Side-chain changes in a minibinder against an Acetilactobacillus oxidoreductase

A tyrosine sits on a helical face of the target, with a leucine, a valine and many aspartates and glutamates sharing the surface around it. The target is an NAD(P)-dependent oxidoreductase from Acetilactobacillus jinshanensis, possibly a single domain of that protein, and the binder is a helical miniprotein of 64 residues. Nothing here is measured: every structure and every effect on binding comes from a prediction model.

Target sequence: MVTNVLILDQHSAVADLVAQKLKKIPNIKVTRLTGIDFKRAKSYVPVLRHQNIIASFLGPMDVDLDFEALFDAVSLVVPPIHQFLMMSHAGIDDEVTGPAIFPDVKNVPEYLNEQRYAVKVVDESEIPYTILRPVTITKQPAITEPRIIEEGQSVNNGTVSYQNVAQIAVDVIVGRRYLNQSVAIIDQK

Starting binder: RRKQRKAFRKLFRIYRKEMEKAPPSERPAIKEIKIPEVFAFARVLGIDDEFVDEIVHLLRKYFR

Computed backbone of the complex, before any changes:
Amino acid sequence: MVTNVLILDQHSAVADLVAQKLKKIPNIKVTRLTGIDFKRAKSYVPVLRHQNIIASFLGPMDVDLDFEALFDAVSLVVPPIHQFLMMSHAGIDDEVTGPAIFPDVKNVPEYLNEQRYAVKVVDESEIPYTILRPVTITKQPAITEPRIIEEGQSVNNGTVSYQNVAQIAVDVIVGRRYLNQSVAIIDQK
Amino acid sequence: RRKQRKAFRKLFRIYRKEMEKAPPSERPAIKEIKIPEVFAFARVLGIDDEFVDEIVHLLRKYFR
Repeated sequence: MVTNVLILDQHSAVADLVAQKLKKIPNIKVTRLTGIDFKRAKSYVPVLRHQNIIASFLGPMDVDLDFEALFDAVSLVVPPIHQFLMMSHAGIDDEVTGPAIFPDVKNVPEYLNEQRYAVKVVDESEIPYTILRPVTITKQPAITEPRIIEEGQSVNNGTVSYQNVAQIAVDVIVGRRYLNQSVAIIDQK
Repeated sequence: RRKQRKAFRKLFRIYRKEMEKAPPSERPAIKEIKIPEVFAFARVLGIDDEFVDEIVHLLRKYFR
């Protein structure tokens, strides 16, 4: 049986690596949607049919509008989706101790509001989901193992390699890990 | 609560589609009509003020 995975991103290094890793797995077919207007439901309709898993790496800004359009399209097409992965960021639940860092974001309050809204949209869709909340992602090679921090727990400031984030995203998709949970990711010191 | 928010979110989607069909020159006037309708509908459905503010924010942002 083939599992159809739809990846949504706008020039994400993590999404690149996730797509590469998934393409090596037998019985997984990856479709990647990038370079289109994610605020329009029509943009998603041609690729939604037969999809089983959606993995969103959209952002940093406008994710609230993107998800409204995406889930409007999902309600029209009614694809057989049984898993949704949202790549978000630590700090959306005020869980980060000390000043959180959001690279490439000018308006942090609006960014956090958009992320929180997008989480609500996903939760209310009734599709089983996982929210991944990495701390600041670095382009350095993975040096240490990542730690997973459950929802409701404090998260220290820190970094996580994009390689570790991508691997955890793949583990979530393939293994259906952390269903209906929001978990933070940070590399151990 | 969850069902009420899903129904209210559908209203946003209906208004977005109406605005997408309208010529850009007409969108400010349509927005002026629709925002009061959002508040009126929220009152009927018993939607909390915070969520109403989130939806109004999206309507203003989408059609800016």

The tyrosine is the target's Tyr117. At the start, binder helix 1 presents arginines and a lysine to the target's Glu68, Asp72, Asp123, Glu124 and Glu126. Binder helix 3 rests against the target's Leu65 and Tyr117, with charged residues on either side. Each candidate is made from, and compared with, the best design so far, called the template.

1. With A40R, H57Y and L58F, the complex is predicted to be far more tightly bound than the starting one. On binder helix 3, Leu58 lies against the target's Asp64, Leu65 and Tyr117; Phe58 keeps these neighbours and also reaches Glu68. Next door, the binder's His57 hydrogen-bonds to the target's Glu110, whereas Tyr57 leans on Asn113. Position 40, on helix 2, has no lasting contact with the target as either alanine or arginine. Elsewhere, the binder's Arg5 gains a salt bridge to the target's Asp123, while its Phe12 leaves Glu68. The larger aromatic side chains plausibly cover the surface better, but the credit cannot be divided among changes made together. All three are carried forward in the new template.

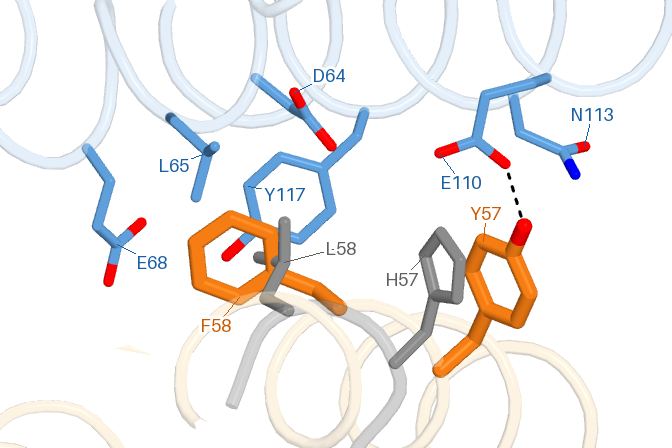
L58F and H57Y near the target's Asp64, Leu65, Glu68, Glu110, Asn113 and Tyr117, with old side chains in gray, new ones in orange and target residues in blue. In every panel, a dashed line is a polar contact in that particular model; only those that persist from model to model count as bonds in the text.

2. Predicted binding by the K6R, F51R, F58I variant trails that of the template by a wide margin. The model cannot place this binder reliably, so only the old contacts can be read. On binder helix 1, Lys6 forms a salt bridge with the target's Glu126. On helix 3, Phe51 only grazes the target's Glu124, and Phe58 occupies the patch by Leu65 and Tyr117. Arginine preserves the charge at 6 but adds one at 51, and the branched isoleucine cannot reproduce a flat ring at 58. Any of these could contribute, and none is kept.

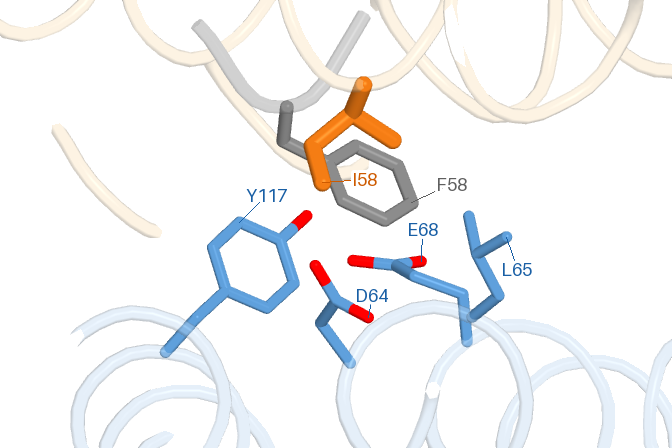
F58I beside the target's Asp64, Leu65, Glu68 and Tyr117.

3. Following F58Y, computed affinity falls steeply from the template's level. No dependable arrangement of the complex emerges, although the only addition is a hydroxyl on the helix 3 ring that contacts the target's Asp64, Leu65, Glu68 and Tyr117. The likely reading is that this spot lacks either the room for that group or a well-placed hydrogen-bond partner. Being aromatic is evidently not enough, and the binder keeps Phe58.

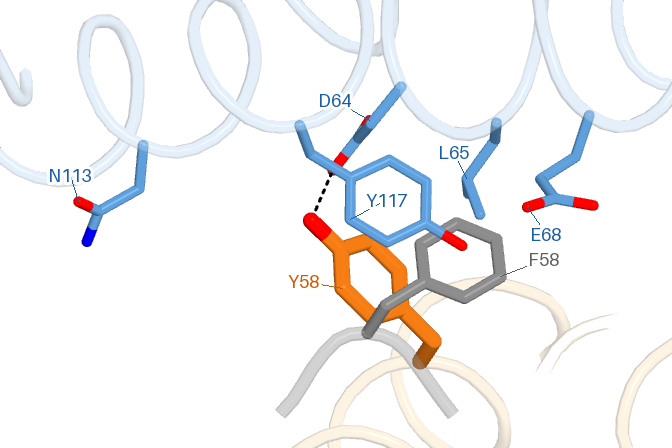
F58Y among the target's Asp64, Leu65, Glu68, Asn113 and Tyr117.

4. Given R16F, F58N and K61Y, the candidate is expected to fall far short of the template in binding. Its position on the target becomes uncertain. In the template, Arg16 of binder helix 1 pairs with the target's Glu68 and Asp72, and Lys61 of helix 3 sits among the target's Asp62, Asp64, Glu110 and Glu114. Aromatic rings can replace neither charge, and a small, polar asparagine is a poor substitute for the nonpolar surface of Phe58. Each loss could matter, but they cannot be separated here. The template is unchanged.

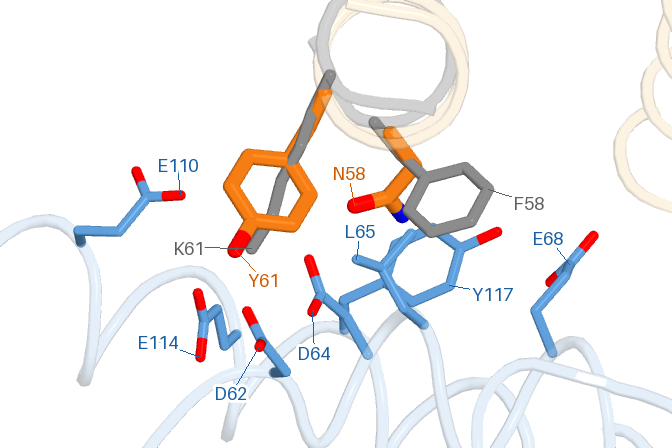
K61Y and F58N, laid onto the template's pose, with the target's Asp62, Asp64, Leu65, Glu68, Glu110, Glu114 and Tyr117.

5. With R9E, the binder's modelled hold on the target loosens greatly. Arg9, on binder helix 1, hydrogen-bonds to the target's Tyr117, lies along Val121 and Glu124, and forms a salt bridge with the latter. The glutamate version finds no convincing placement. It would put a negative charge beside an acidic residue and a carboxylate against a nonpolar valine, which probably accounts for the drop. The change is discarded.

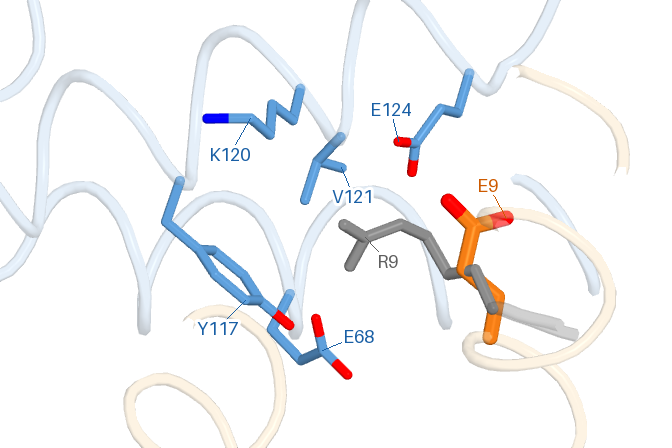
R9E, laid onto the template's pose, with the target's Glu68, Tyr117, Lys120, Val121 and Glu124.

6. Carrying K6L, the binder is predicted to bind much worse than the template. Lys6, also on helix 1, rests against the target's Glu126 and pairs with its carboxylate. Leucine offers hydrocarbon but no charge, and the model no longer settles on a bound orientation. This suggests that the acidic loop calls for a positive partner and that nonpolar contact alone will not do. Lys6 stays.

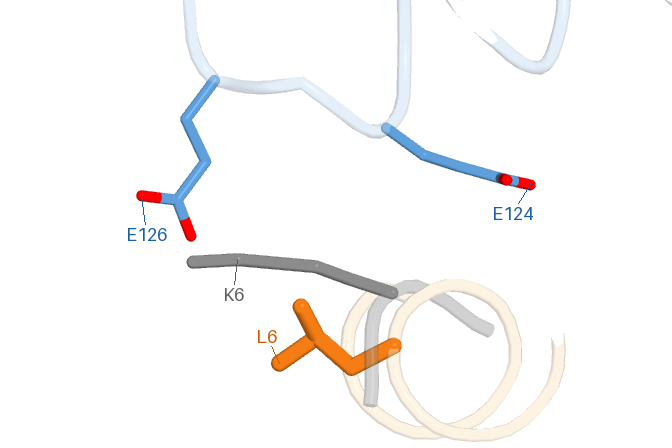
K6L, laid onto the template's pose, with the target's Glu124 and Glu126.

7. With E54I, F58L and Y62G, the modelled complex seems far more loosely bound. All three positions are on binder helix 3, where Glu54 forms a salt bridge with the target's Lys120, Phe58 lies by Leu65 and Tyr117, and Tyr62 covers Leu65. The candidate removes that charge pair and both rings, and glycine may also fray the end of the helix. Its placement is too doubtful to show which loss dominates. The template stands.

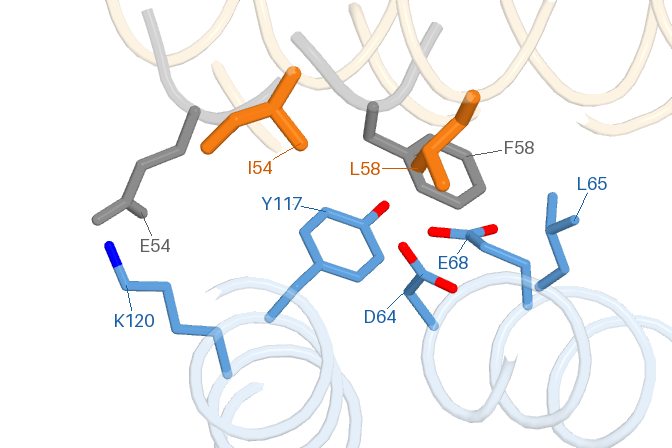
F58L and E54I near the target's Asp64, Leu65, Glu68, Tyr117 and Lys120.

8. Predicted binding by the R16Y variant lags far behind that of the template. The binder's Arg16 reaches from helix 1 to the target's Glu68 and Asp72, forming salt bridges with both. Tyrosine can donate a hydrogen bond but cannot offset their charge, and the candidate has no trustworthy binding mode. Together with candidate 4, which has phenylalanine here, this points to a need for positive charge at position 16. The arginine is retained.

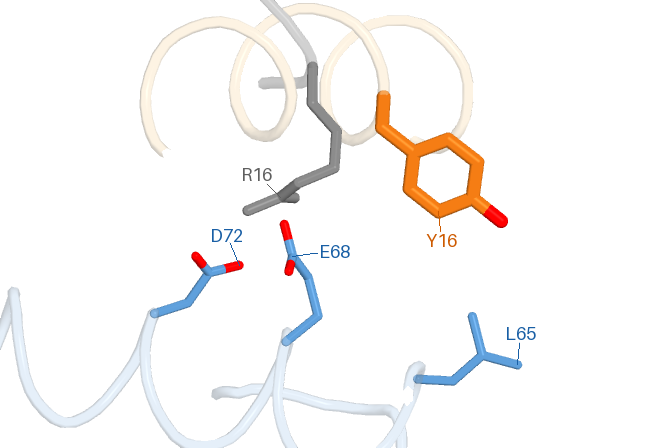
R16Y, laid onto the template's pose, with the target's Leu65, Glu68 and Asp72.

9. Following R5D, computed affinity decreases sharply relative to the template. Arg5, early in binder helix 1, bridges to the target's Asp123 and Glu124. Aspartate is shorter and oppositely charged, and the model cannot say where the resulting binder sits. Repulsion from that acidic pair is a plausible cause, though a charge reversal does not show how much the arginine itself contributes. The change is not adopted.

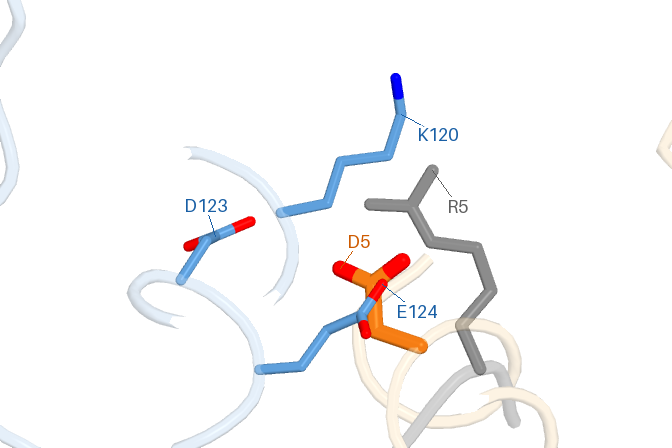
R5D, laid onto the template's pose, with the target's Lys120, Asp123 and Glu124.

10. Given E54D, F58Y and K61Y, the candidate is expected to bind far less well than the template. Its docking is unresolved. Along binder helix 3, aspartate keeps the charge of Glu54 but has less reach toward the target's Lys120, and tyrosine removes the charge that Lys61 brings to the acidic cluster around the target's Asp62 and Glu114. Since F58Y causes a large predicted loss by itself in candidate 3, this result says little about the other two changes. None is carried forward.

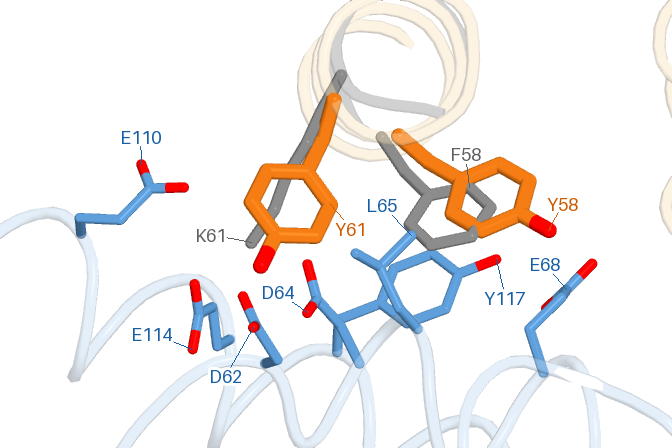
F58Y and K61Y, laid onto the template's pose, with the target's Asp62, Asp64, Leu65, Glu68, Glu110, Glu114 and Tyr117.

11. With E37L, Y57H and F58L, the predicted hold on the target slackens markedly. The model gives no firm placement. Glu37, on binder helix 2, makes no persistent contact with the target. The other changes restore the starting residues on helix 3, giving up Tyr57 against the target's Asn113 and the Phe58 ring that extends to Glu68. The result fits the idea that these aromatics underlie the gain in candidate 1, although Leu37 could have an indirect effect through the binder's fold. The template remains as it is.

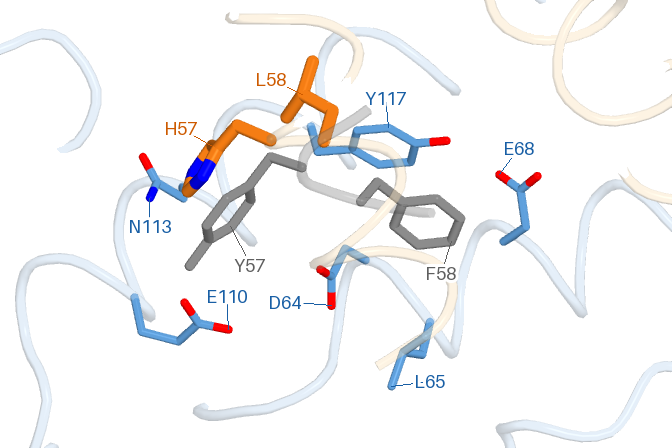
F58L and Y57H, laid onto the template's pose, with the target's Asp64, Leu65, Glu68, Glu110, Asn113 and Tyr117.

12. Carrying R9F, the binder is predicted to bind better than the template. Position 9 on helix 1 gives up the arginine's hydrogen bond to the target's Tyr117 and its salt bridge to Glu124. In exchange, Phe9 nestles against the target's Tyr117, Lys120, Val121 and Glu124. Nearby contacts shift: the binder's Arg5 loses its salt bridges, Lys6 gains one to the target's Asp123, and Lys10 meets Glu124. The tyrosine, the valine and the hydrocarbon stems of the charged residues apparently form a nonpolar patch that accepts arginine, prefers a phenyl ring and rejects the glutamate of candidate 5. This candidate becomes the template.

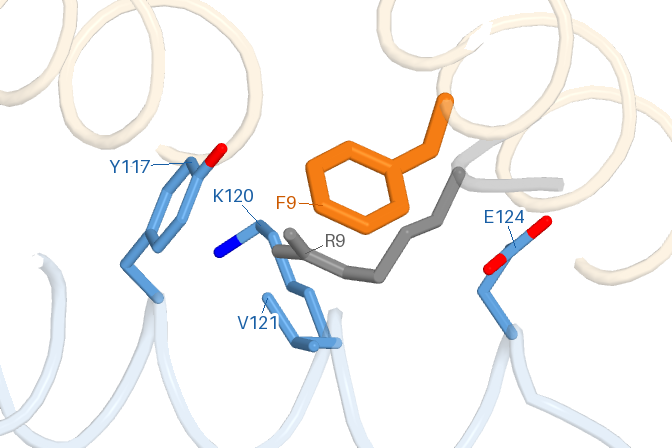
R9F, with the old binder laid onto the new pose, beside the target's Tyr117, Lys120, Val121 and Glu124.

13. With K6N, the predicted complex seems more loosely bound. In the current template, Lys6 of binder helix 1 forms salt bridges with the target's Asp123 and Glu126 and hydrogen-bonds to the Asp123 backbone. The shorter, neutral Asn6 only brushes Asp123 and Glu124. The binder's Ile55 also slips off the target's Tyr117 and Lys120, and a new salt bridge from the binder's Lys17 to Asp72 does not make up the difference. With both leucine and asparagine faring worse, position 6 appears to need reach and positive charge. Lys6 is kept.

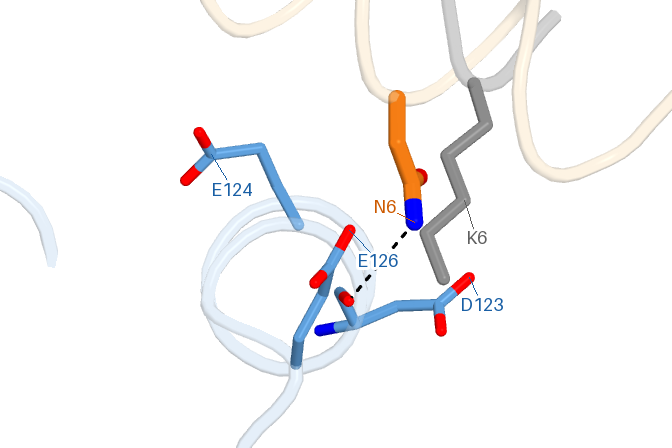
K6N near the target's Asp123, Glu124 and Glu126.

14. Predicted binding by the F51Y variant surpasses that of the template. On binder helix 3, the ring at position 51 lies against the target's Lys120 both before and after the change, and no hydrogen bond from the added hydroxyl appears. The binder's Lys17 gains a salt bridge to the target's Asp72, but it does so in candidate 13 too, so the contacts do not clearly explain the improvement. A hydroxyl may simply suit these polar surroundings better than those of position 58. Tyr51 joins the template.

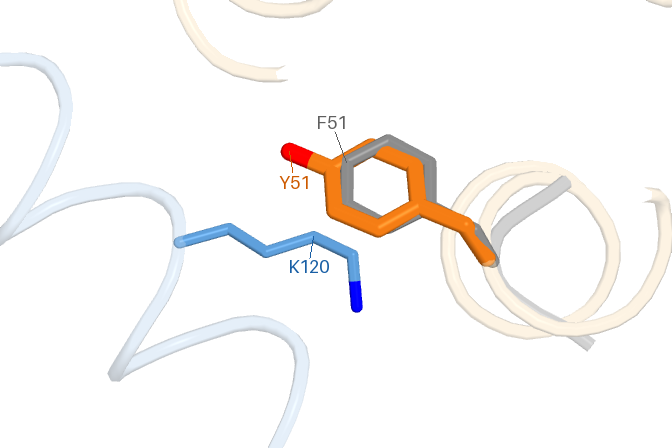
F51Y beside the target's Lys120.

15. Following Y62R, computed affinity drops far below that of the template. Near the end of binder helix 3, both Tyr62 and its replacement touch the target's Leu65, and the arginine picks up no salt bridge. The binder's Glu50 even loses a like-charge approach to the target's Asp94, which ought to help. The contacts therefore leave the size of the drop unexplained, though a ring may cover the leucine better than a flexible, charged chain does. The template keeps Tyr62.

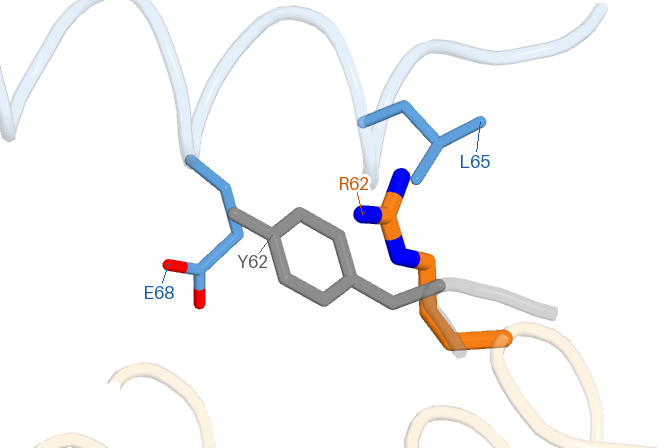
Y62R near the target's Leu65 and Glu68.

The best design overall is candidate 14, which differs from the start by R9F, A40R, F51Y, H57Y and L58F. It is predicted to bind far better than the starting binder, and the model is confident of its interface.

Final binder: RRKQRKAFFKLFRIYRKEMEKAPPSERPAIKEIKIPEVFRFARVLGIDDEYVDEIVYFLRKYFR

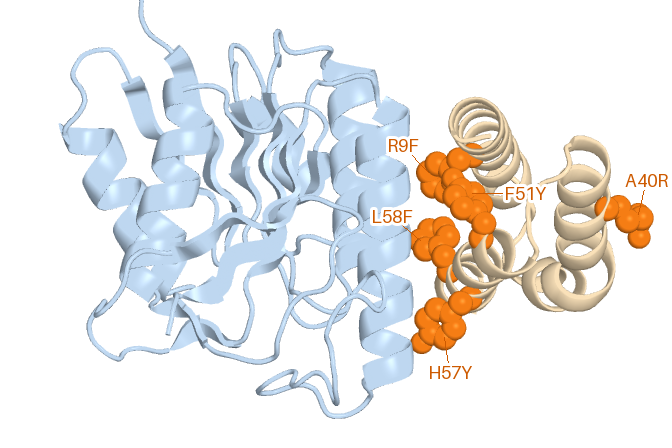
The whole final complex, with the target in pale blue, the binder in pale orange and the side chains that differ from the start as orange spheres.

The predictions favor a binder that covers the surface around the target's Tyr117 with aromatic rings and meets the surrounding acids with long, positive side chains. At the centre, they favor phenylalanine at binder position 9, against the target's Tyr117 and Val121, and at 58, against Leu65 and Tyr117. Flanking these, they favor tyrosine at binder position 51 by the target's Lys120 and at 62 over Leu65. Tyrosine at 57, by the target's Glu110 and Asn113, has support only in combination with other changes.

Around the rim, the predictions favor the binder's Lys6 facing the target's Asp123 and Glu126, and its Arg16 facing Glu68 and Asp72. The final model also pairs the binder's Arg2, Arg13, Lys17 and Lys61 with target acids, and its Glu54 with the target's Arg116 and Lys120, though none of these is tested alone. The choices to avoid, on this computed evidence, are acids at binder positions 5 and 9, neutral replacements at 6 and 16, arginine at 62, and tyrosine at 58, where smaller residues also fare poorly in every combination tried.